Interviewer: How does a small helical binder grip a surface where greasy side chains lie among charged and polar ones?

Designer: It has to cover the greasy patches without stranding the charges. Our target, a histidine-containing phosphotransfer protein from fabids, presents that problem. All structures and outcomes here are computed, and none is confirmed by experiment.

Interviewer: The target sequence is: MVGIDLMHQQRLFVRNLKQQGILDNHFDQVLEIRTIDNPRFVLEVISMFLNDADNCVSELNRLLNEAVVDYTQVVNYCHQLRGSSASIGARLVAVASRELRLATDDMDQHRCLVAFDKLKDEYQNLKNNFNIITQIERTIVANHTRRRNVRP

The starting two-helix binder is: MSEEEERADEEREAKEDAIMYEVIDEFYSGIKKLTEEGKITSPELRKLIREMWRFAYKLTVLLFR

Here is the predicted structure of the unmutated complex.
């Protein structure tokens, strides 16, 4: 209905997430790398991140619910998730990952589970929003392919 | 824990965050330059993104323990 292109709609959506602190300016770097010669870049980076983060969250859940917690592995996954989250611009997940890492210092399983609950909430919120960004991006990519194929 | 210890922890944490993000920014600067110059393929670009994540991970291990 409105004449606004999809890239503009996506940037407005991202701007709103940045105002909420869910994303930061590093995600703008991902969007800026998109070129005609790498049209699937944004989709692939988000997919790579979600696959890695899903595994980290799944392993953290398993580890923190064992009778004897392997805190070395918990710390390792916290660092892994913090690094990838910080890099993609997922600020709240990066902060929550660090808070869980700090909670491991006392080896208090309950305190770690409380911090992990916060991390799970932040990650689910991020994941929901990345799914929306991905839906917009898939249409952008589809329109790009049609434009290249239409020309004689 | 005293207020002094909390303040010292916050200052250390801020310094360590700044180091991590400085490295991330340098990676993006290099990636953007290669992309603008047409010197990188899509598979190479994905590999560089993953290497940036690995490097950020190693930095968090070294800095934050």
């Amino acid at each position: 209905m409105v004449g606004i292109d999809l890239m503009h709609q996506q940037r407005l959506f991202v701007r709103n997430l940045k105002q909420q602190g869910i994303l930061d300016n590093h995600f703008d770097q991902v969007l800026e790398i998109r070129t005609i010669d790498n049209p699937r870049f944004v989709l692939e980076v988000i997919s790579m991140f979600l696959n890695d983060a899903d595994n980290c969250v799944s392993e953290l859940n398993r580890l923190l619910n064992e009778a004897v917690v392997d805190y070395t592995q918990v710390v390792n996954y916290c660092h892994q998730l913090r690094g990838s989250s910080a890099s993609i611009g997922a600020r709240l997940v990066a902060v929550a990952s660090r808070e869980l890492r700090l909670a491991t210092d006392d080896m208090d399983q309950h305190r770690c589970l409380v911090a992990f609950d916060k991390l799970k909430d932040e990650y689910q919120n991020l994941k929901n929003n990345f799914n929306i960004i991905t839906q917009i991006e898939r249409t952008i990519v589809a329109n790009h392919t049609r434009r290249r194929n239409v020309r004689p | 824990m005293s207020e002094e210890e909390e303040r010292a922890d916050e200052e250390r944490e801020a310094k360590e965050d700044a180091i991590m993000y400085e490295v991330i920014d340098e990676f993006y600067s290099g990636i953007k330059k290669l992309t603008e110059e047409g010197k990188i393929t899509s598979p190479e670009l994905r590999k560089l993104i993953r290497e940036m994540w690995r490097f950020a991970y190693k930095l968090t291990v070294l800095l934050f323990r």

Replacements are in the binder, and the residues they touch are the target's. What does S42P do?

Designer: Ser42 only grazes Asp37 and Asn38. Predicted affinity holds level, so the starting design remains the running best. Proline rests against Asn38, but binder Leu45 loses Ile33, perhaps an even trade.

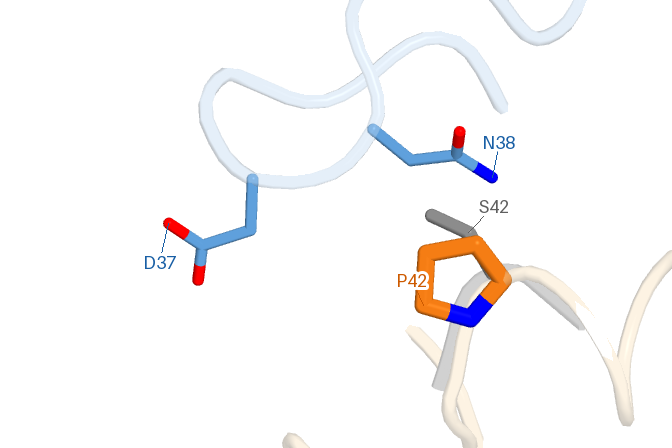
S42P beside target Asp37 and Asn38, with the old side chain gray, the new one orange and target residues blue. Only one of the repeated predictions is pictured each time, with dashes for its possible hydrogen bonds; the text counts only contacts that most of the models share.

Interviewer: What about Y21W, I24Y, Y57N and V61Q together?

Designer: Tyr21 touches His26 and Ala86, Ile24 meets Ala86 and Ser87, Tyr57 covers His79 and Gln80, and Val61 touches His79. The modelled interaction gets weaker. Tyr24 hydrogen-bonds to the Gly83 backbone and Gln61 to Asn76, but contacts with Val30 and Ile33 disappear. The bulkier side chains may displace the first helix.

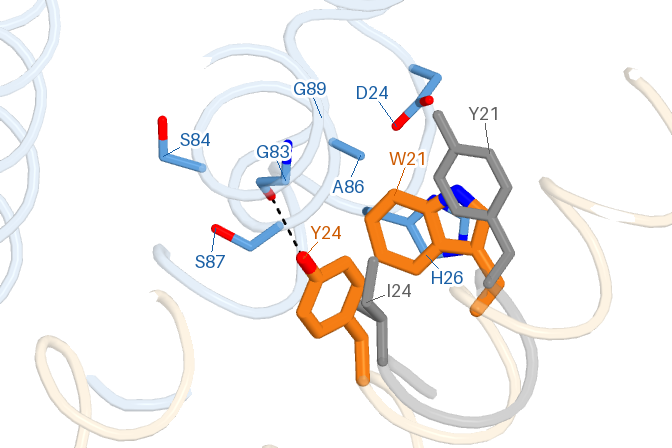
Y21W and I24Y near target His26, Gly83, Ala86 and Ser87.

Interviewer: And T60D?

Designer: Thr60 hydrogen-bonds to His79 and leans on Arg82. Predicted affinity increases, making this the running best. Aspartate keeps the hydrogen bond and adds a salt bridge to Arg82, the likely source of the gain.

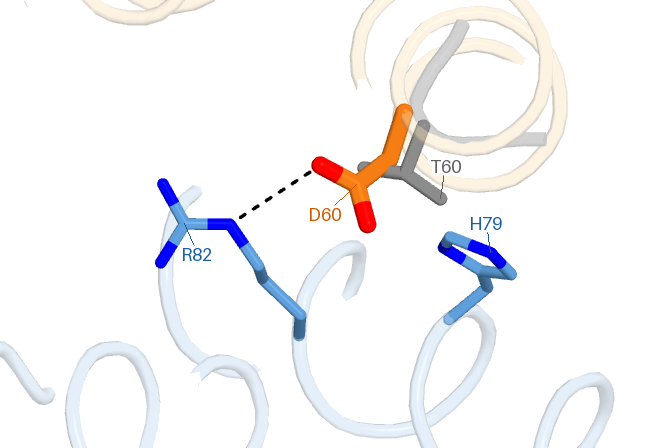
T60D with target His79 and Arg82.

Interviewer: Does R12Q matter?

Designer: Arg12 has no lasting contact. The modelled interaction is essentially unchanged, and the replacement is dropped. Glutamine reaches nothing either, which probably explains it.

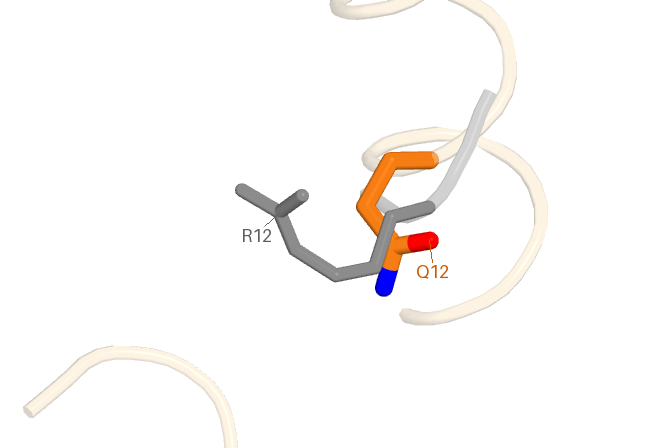
R12Q, with no target residue near enough to draw.

Interviewer: How do M20L, R46L, W53F and Y57F fare?

Designer: Met20 skims Arg82 and Ala86, while Arg46 pairs with Glu44 and touches Met48. Trp53 sits among Val45, Met48, Phe49, Ser84 and Ser87, and Tyr57 covers His79 and Gln80. The set is computed to be favorable and becomes the running best. Leu46 trades the salt bridge for contact with Phe41, Phe53 keeps most of tryptophan's neighbors, and Phe57 adds Asn76. Better nonpolar fit is plausible, though no single replacement can be credited.

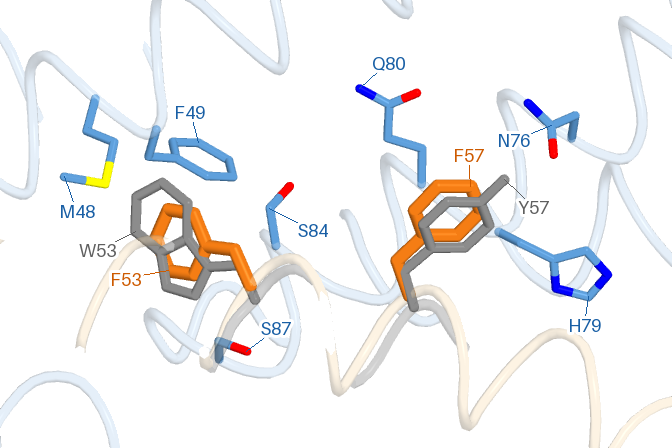
W53F and Y57F among target Met48, Phe49, Asn76, His79, Gln80 and Ser87.

Interviewer: What happens with R12Q, Y21S and E22K?

Designer: Only Tyr21 has steady partners, His26 and Ala86. Predicted affinity stays about the same, so none is kept. Ser21 hydrogen-bonds to His26, perhaps making up for the lost ring.

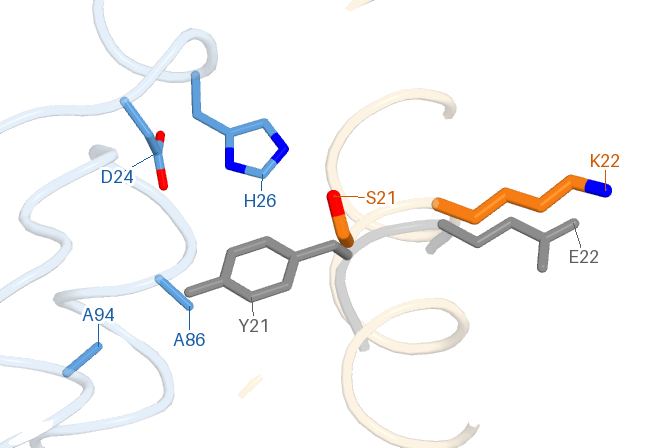
Y21S and E22K near target His26 and Ala86.

Interviewer: And R12A, Y21H, L45N and F64Q?

Designer: Arg12 is free, and Tyr21 touches His26 and Ala86. Leu45 lies against Ile33, Asn38 and Phe41, and Phe64 against His79, Arg98, Arg101 and Leu102. Predicted affinity decreases sharply. The binder shifts, His21 scarcely reaches its partners, Asn45 holds nothing and Gln64 keeps only His79. Putting a polar amide by the greasy Ile33 and Phe41 is a likely contributor.

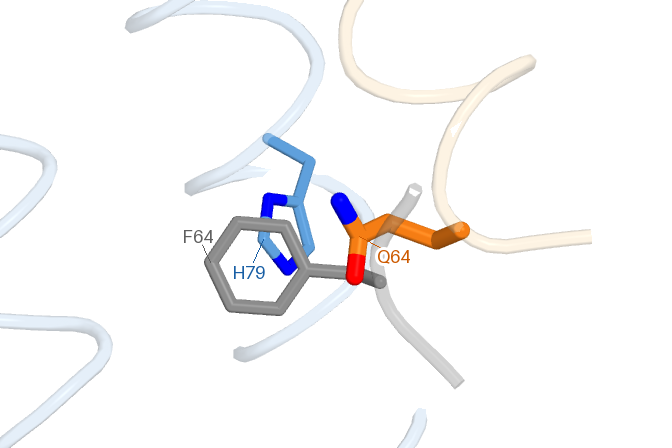
F64Q near target His79, with the old binder overlaid on the new pose.

Interviewer: What about R12H, T35R, L46K and V61Y?

Designer: Arg12 has no partner, and binder Thr35 brushes target Ile33 and Thr35. Leu46 touches Phe41, Glu44 and Met48, and Val61 touches His79. The modelled interaction is no stronger or weaker, and the running best stands. Arg35 hydrogen-bonds to the backbone of Glu32 and Ile33, Tyr61 adds Val75, and Lys46 pairs with Glu44. These gains may just offset the packing lost at 46.

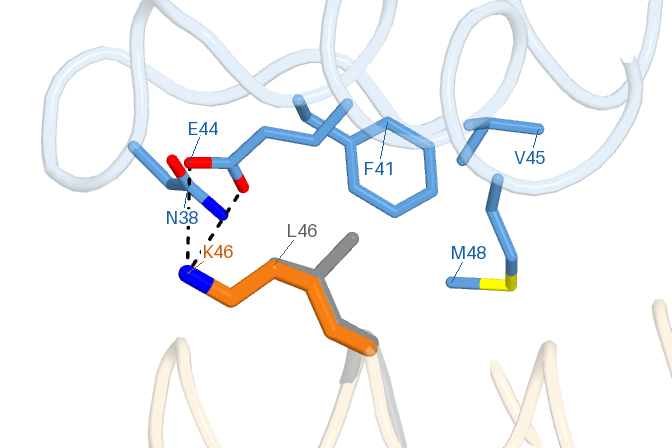
L46K near target Phe41, Glu44 and Met48.

Interviewer: How about L20I, L45F, F53I and A56G?

Designer: Leu20 skims Arg82 and Ala86, and Leu45 meets Ile33, Asn38 and Phe41. Phe53 contacts Met48, Phe49, Ser84 and Ser87, and Ala56 rests on Gly83. This candidate is computed to be strongly unfavorable. The pose moves, Phe45 keeps only Ile33, Ile53 loses Phe49 and Ser84, and Gly56 makes only glancing contact. The nonpolar core seems to need the right shape as well as greasiness.

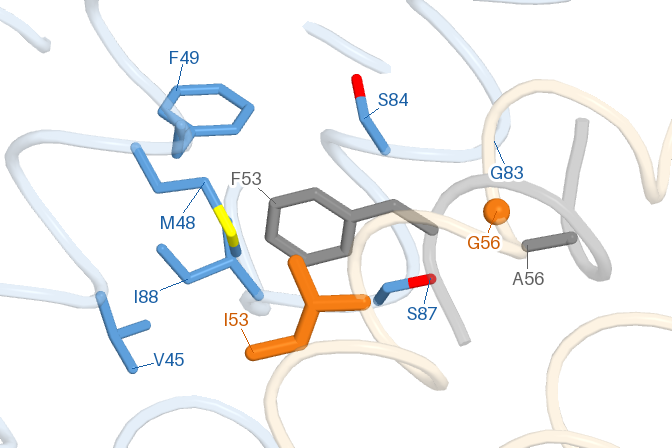
F53I and A56G near target Met48, Phe49, Gly83, Ser84 and Ser87.

Interviewer: And S42Y, L45F, D60N and V61F?

Designer: Ser42 grazes Asp37 and Asn38, and Leu45 meets Ile33, Asn38 and Phe41. Asp60 engages His79 and Arg82, and Val61 touches His79. The modelled interaction gets much weaker. Asn60 hydrogen-bonds to Arg82 but cannot form the salt bridge, and binder Leu46 and Ile49 lose Met48. Both the missing charge and crowding from the new rings could contribute.

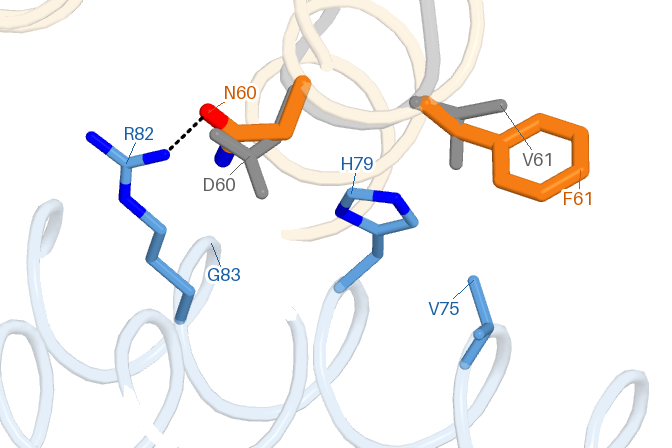
D60N and V61F near target Val75, His79 and Arg82.

Interviewer: What does L20I do alone?

Designer: Leu20 is barely within reach of Arg82 and Ala86. Predicted affinity hardly moves, and leucine stays. Isoleucine makes no steady contact, suggesting that the earlier loss in its company comes mainly from the other replacements.

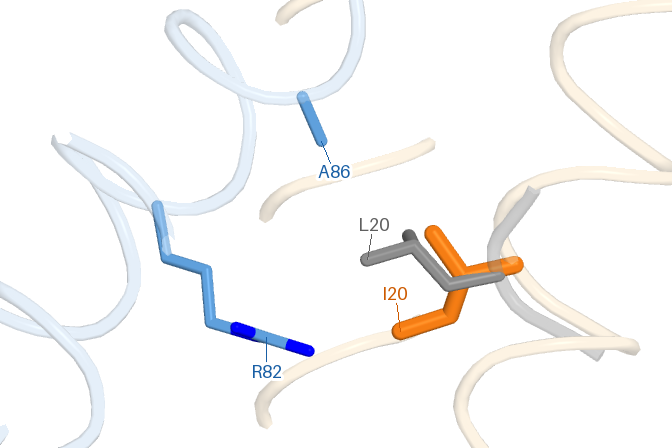
L20I near target Arg82 and Ala86.

Interviewer: What about K32D, L46A and F64A?

Designer: Lys32 hydrogen-bonds to Gln29, pairs with target Glu32 and touches Ile33. Leu46 covers Phe41, Glu44 and Met48, while Phe64 spans His79, Arg98, Arg101 and Leu102. The set is computed to be neutral and is not kept. Most of those contacts vanish, while binder Asp9 and Glu13 gain salt bridges to Arg98. Either these compensate or the three positions contribute little.

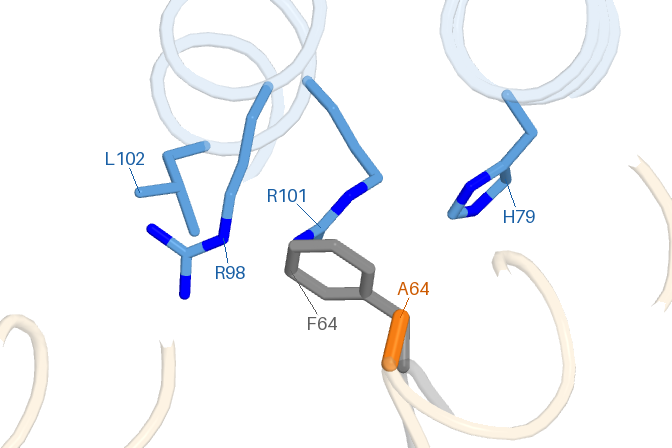
F64A near target His79, Arg98, Arg101 and Leu102.

Interviewer: And L20M, I24S, D25N and F53G?

Designer: Leu20 skims Arg82 and Ala86, Ile24 touches His26, Ala86 and Ser87, and Asp25 hydrogen-bonds to His26. Phe53 fills the space by Met48, Phe49, Ser84 and Ser87. Predicted affinity decreases steeply. Ser24 takes over the bond to His26 but leaves Ala86 and Ser87, and Gly53 only brushes Ser87. Removing two central nonpolar side chains probably hollows out the interface.

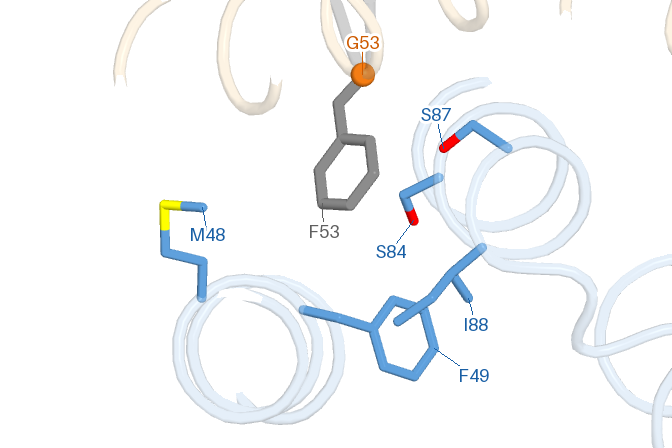
F53G near target Met48, Phe49, Ser84 and Ser87.

Interviewer: How do Y28L, I49V, V61K and F64M compare?

Designer: Tyr28 lies along Gln29, Val30 and Ile33 and hydrogen-bonds to the Ser87 backbone. Ile49 meets Phe41, Val45 and Met48, Val61 touches His79, and Phe64 spans His79, Arg98, Arg101 and Leu102. The modelled interaction stays comparable, leaving the running best in place. Val49 and Met64 keep the same partners. Leu28 touches only His26 and Gln29, a loss that Lys61 may offset by hydrogen-bonding to Asn76.

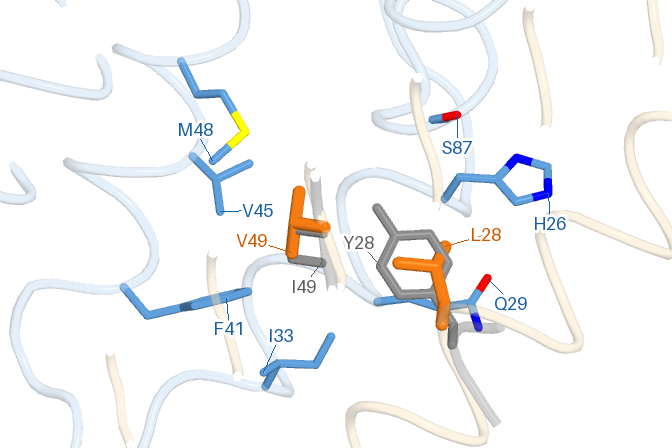
Y28L and I49V near target His26, Gln29, Ile33, Phe41, Val45 and Met48.

Interviewer: What about D25N, F64M and R65Q?

Designer: Asp25 hydrogen-bonds to His26, Phe64 has those same partners, and Arg65 grazes Arg101. The modelled interaction gets stronger, and all three enter the running best. Asn25 and Met64 preserve their contacts, Gln65 has none, and binder Asp9 and Glu13 pair with Arg98. Removing a positive charge near Arg101 may help, but the contacts don't settle the cause.

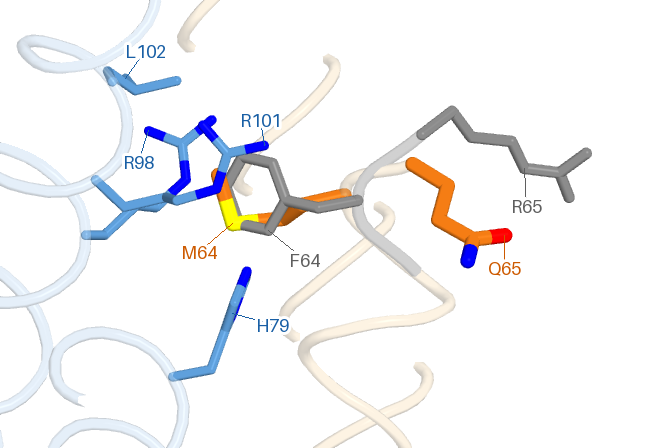
F64M and R65Q near target His79, Arg98, Arg101 and Leu102.

Interviewer: And E16D, K32E, M52G and F57R?

Designer: Glu16 pairs with Arg98, and Lys32 engages Gln29, Glu32 and Ile33. Met52 touches Ser87, and Phe57 covers Asn76, His79 and Gln80. This candidate is computed to be unfavorable. Asp16 keeps its salt bridge, but binder Glu32 holds nothing, Gly52 barely reaches Ser87 and Arg57 loses Asn76. Since an acid at 32 is tolerated earlier, the lost ring or a helix-loosening glycine seems the likelier cause.

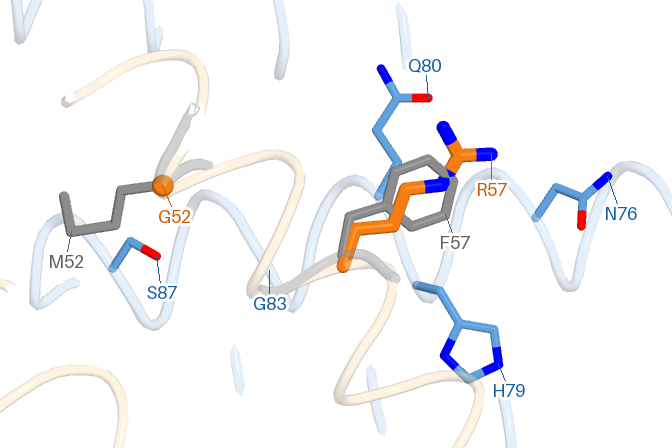
F57R and M52G near target Asn76, His79, Gln80 and Ser87.

Interviewer: Which design is best overall?

Designer: The one carrying M20L, D25N, R46L, W53F, Y57F, T60D, F64M and R65Q. Its predicted affinity is far above the start's, and its modelled interface is confident.

Its sequence is: MSEEEERADEEREAKEDAILYEVINEFYSGIKKLTEEGKITSPELLKLIREMFRFAFKLDVLLMQ

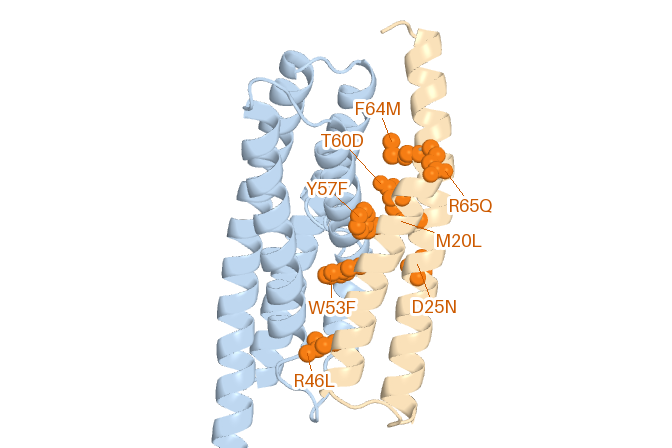
The final complex, with the target pale blue, the binder pale orange and side chains that differ from the start as orange spheres.

Interviewer: So what does this target want from a binder?

Designer: The predictions favor a fitted nonpolar core: binder Leu45 against Ile33 and Phe41, Phe53 against Met48 and Phe49, Ile24 against Ala86 and Ser87, and an aromatic ring at 57 over His79 and Gln80. They also favor aspartate at 60 for His79 and Arg82, the one gain traced to a single replacement. Binder positions 12, 20, 46 and 64 look forgiving. Avoid shrinking, enlarging or adding polarity to the core, or neutralizing Asp60, though those warnings rest largely on replacements made in groups.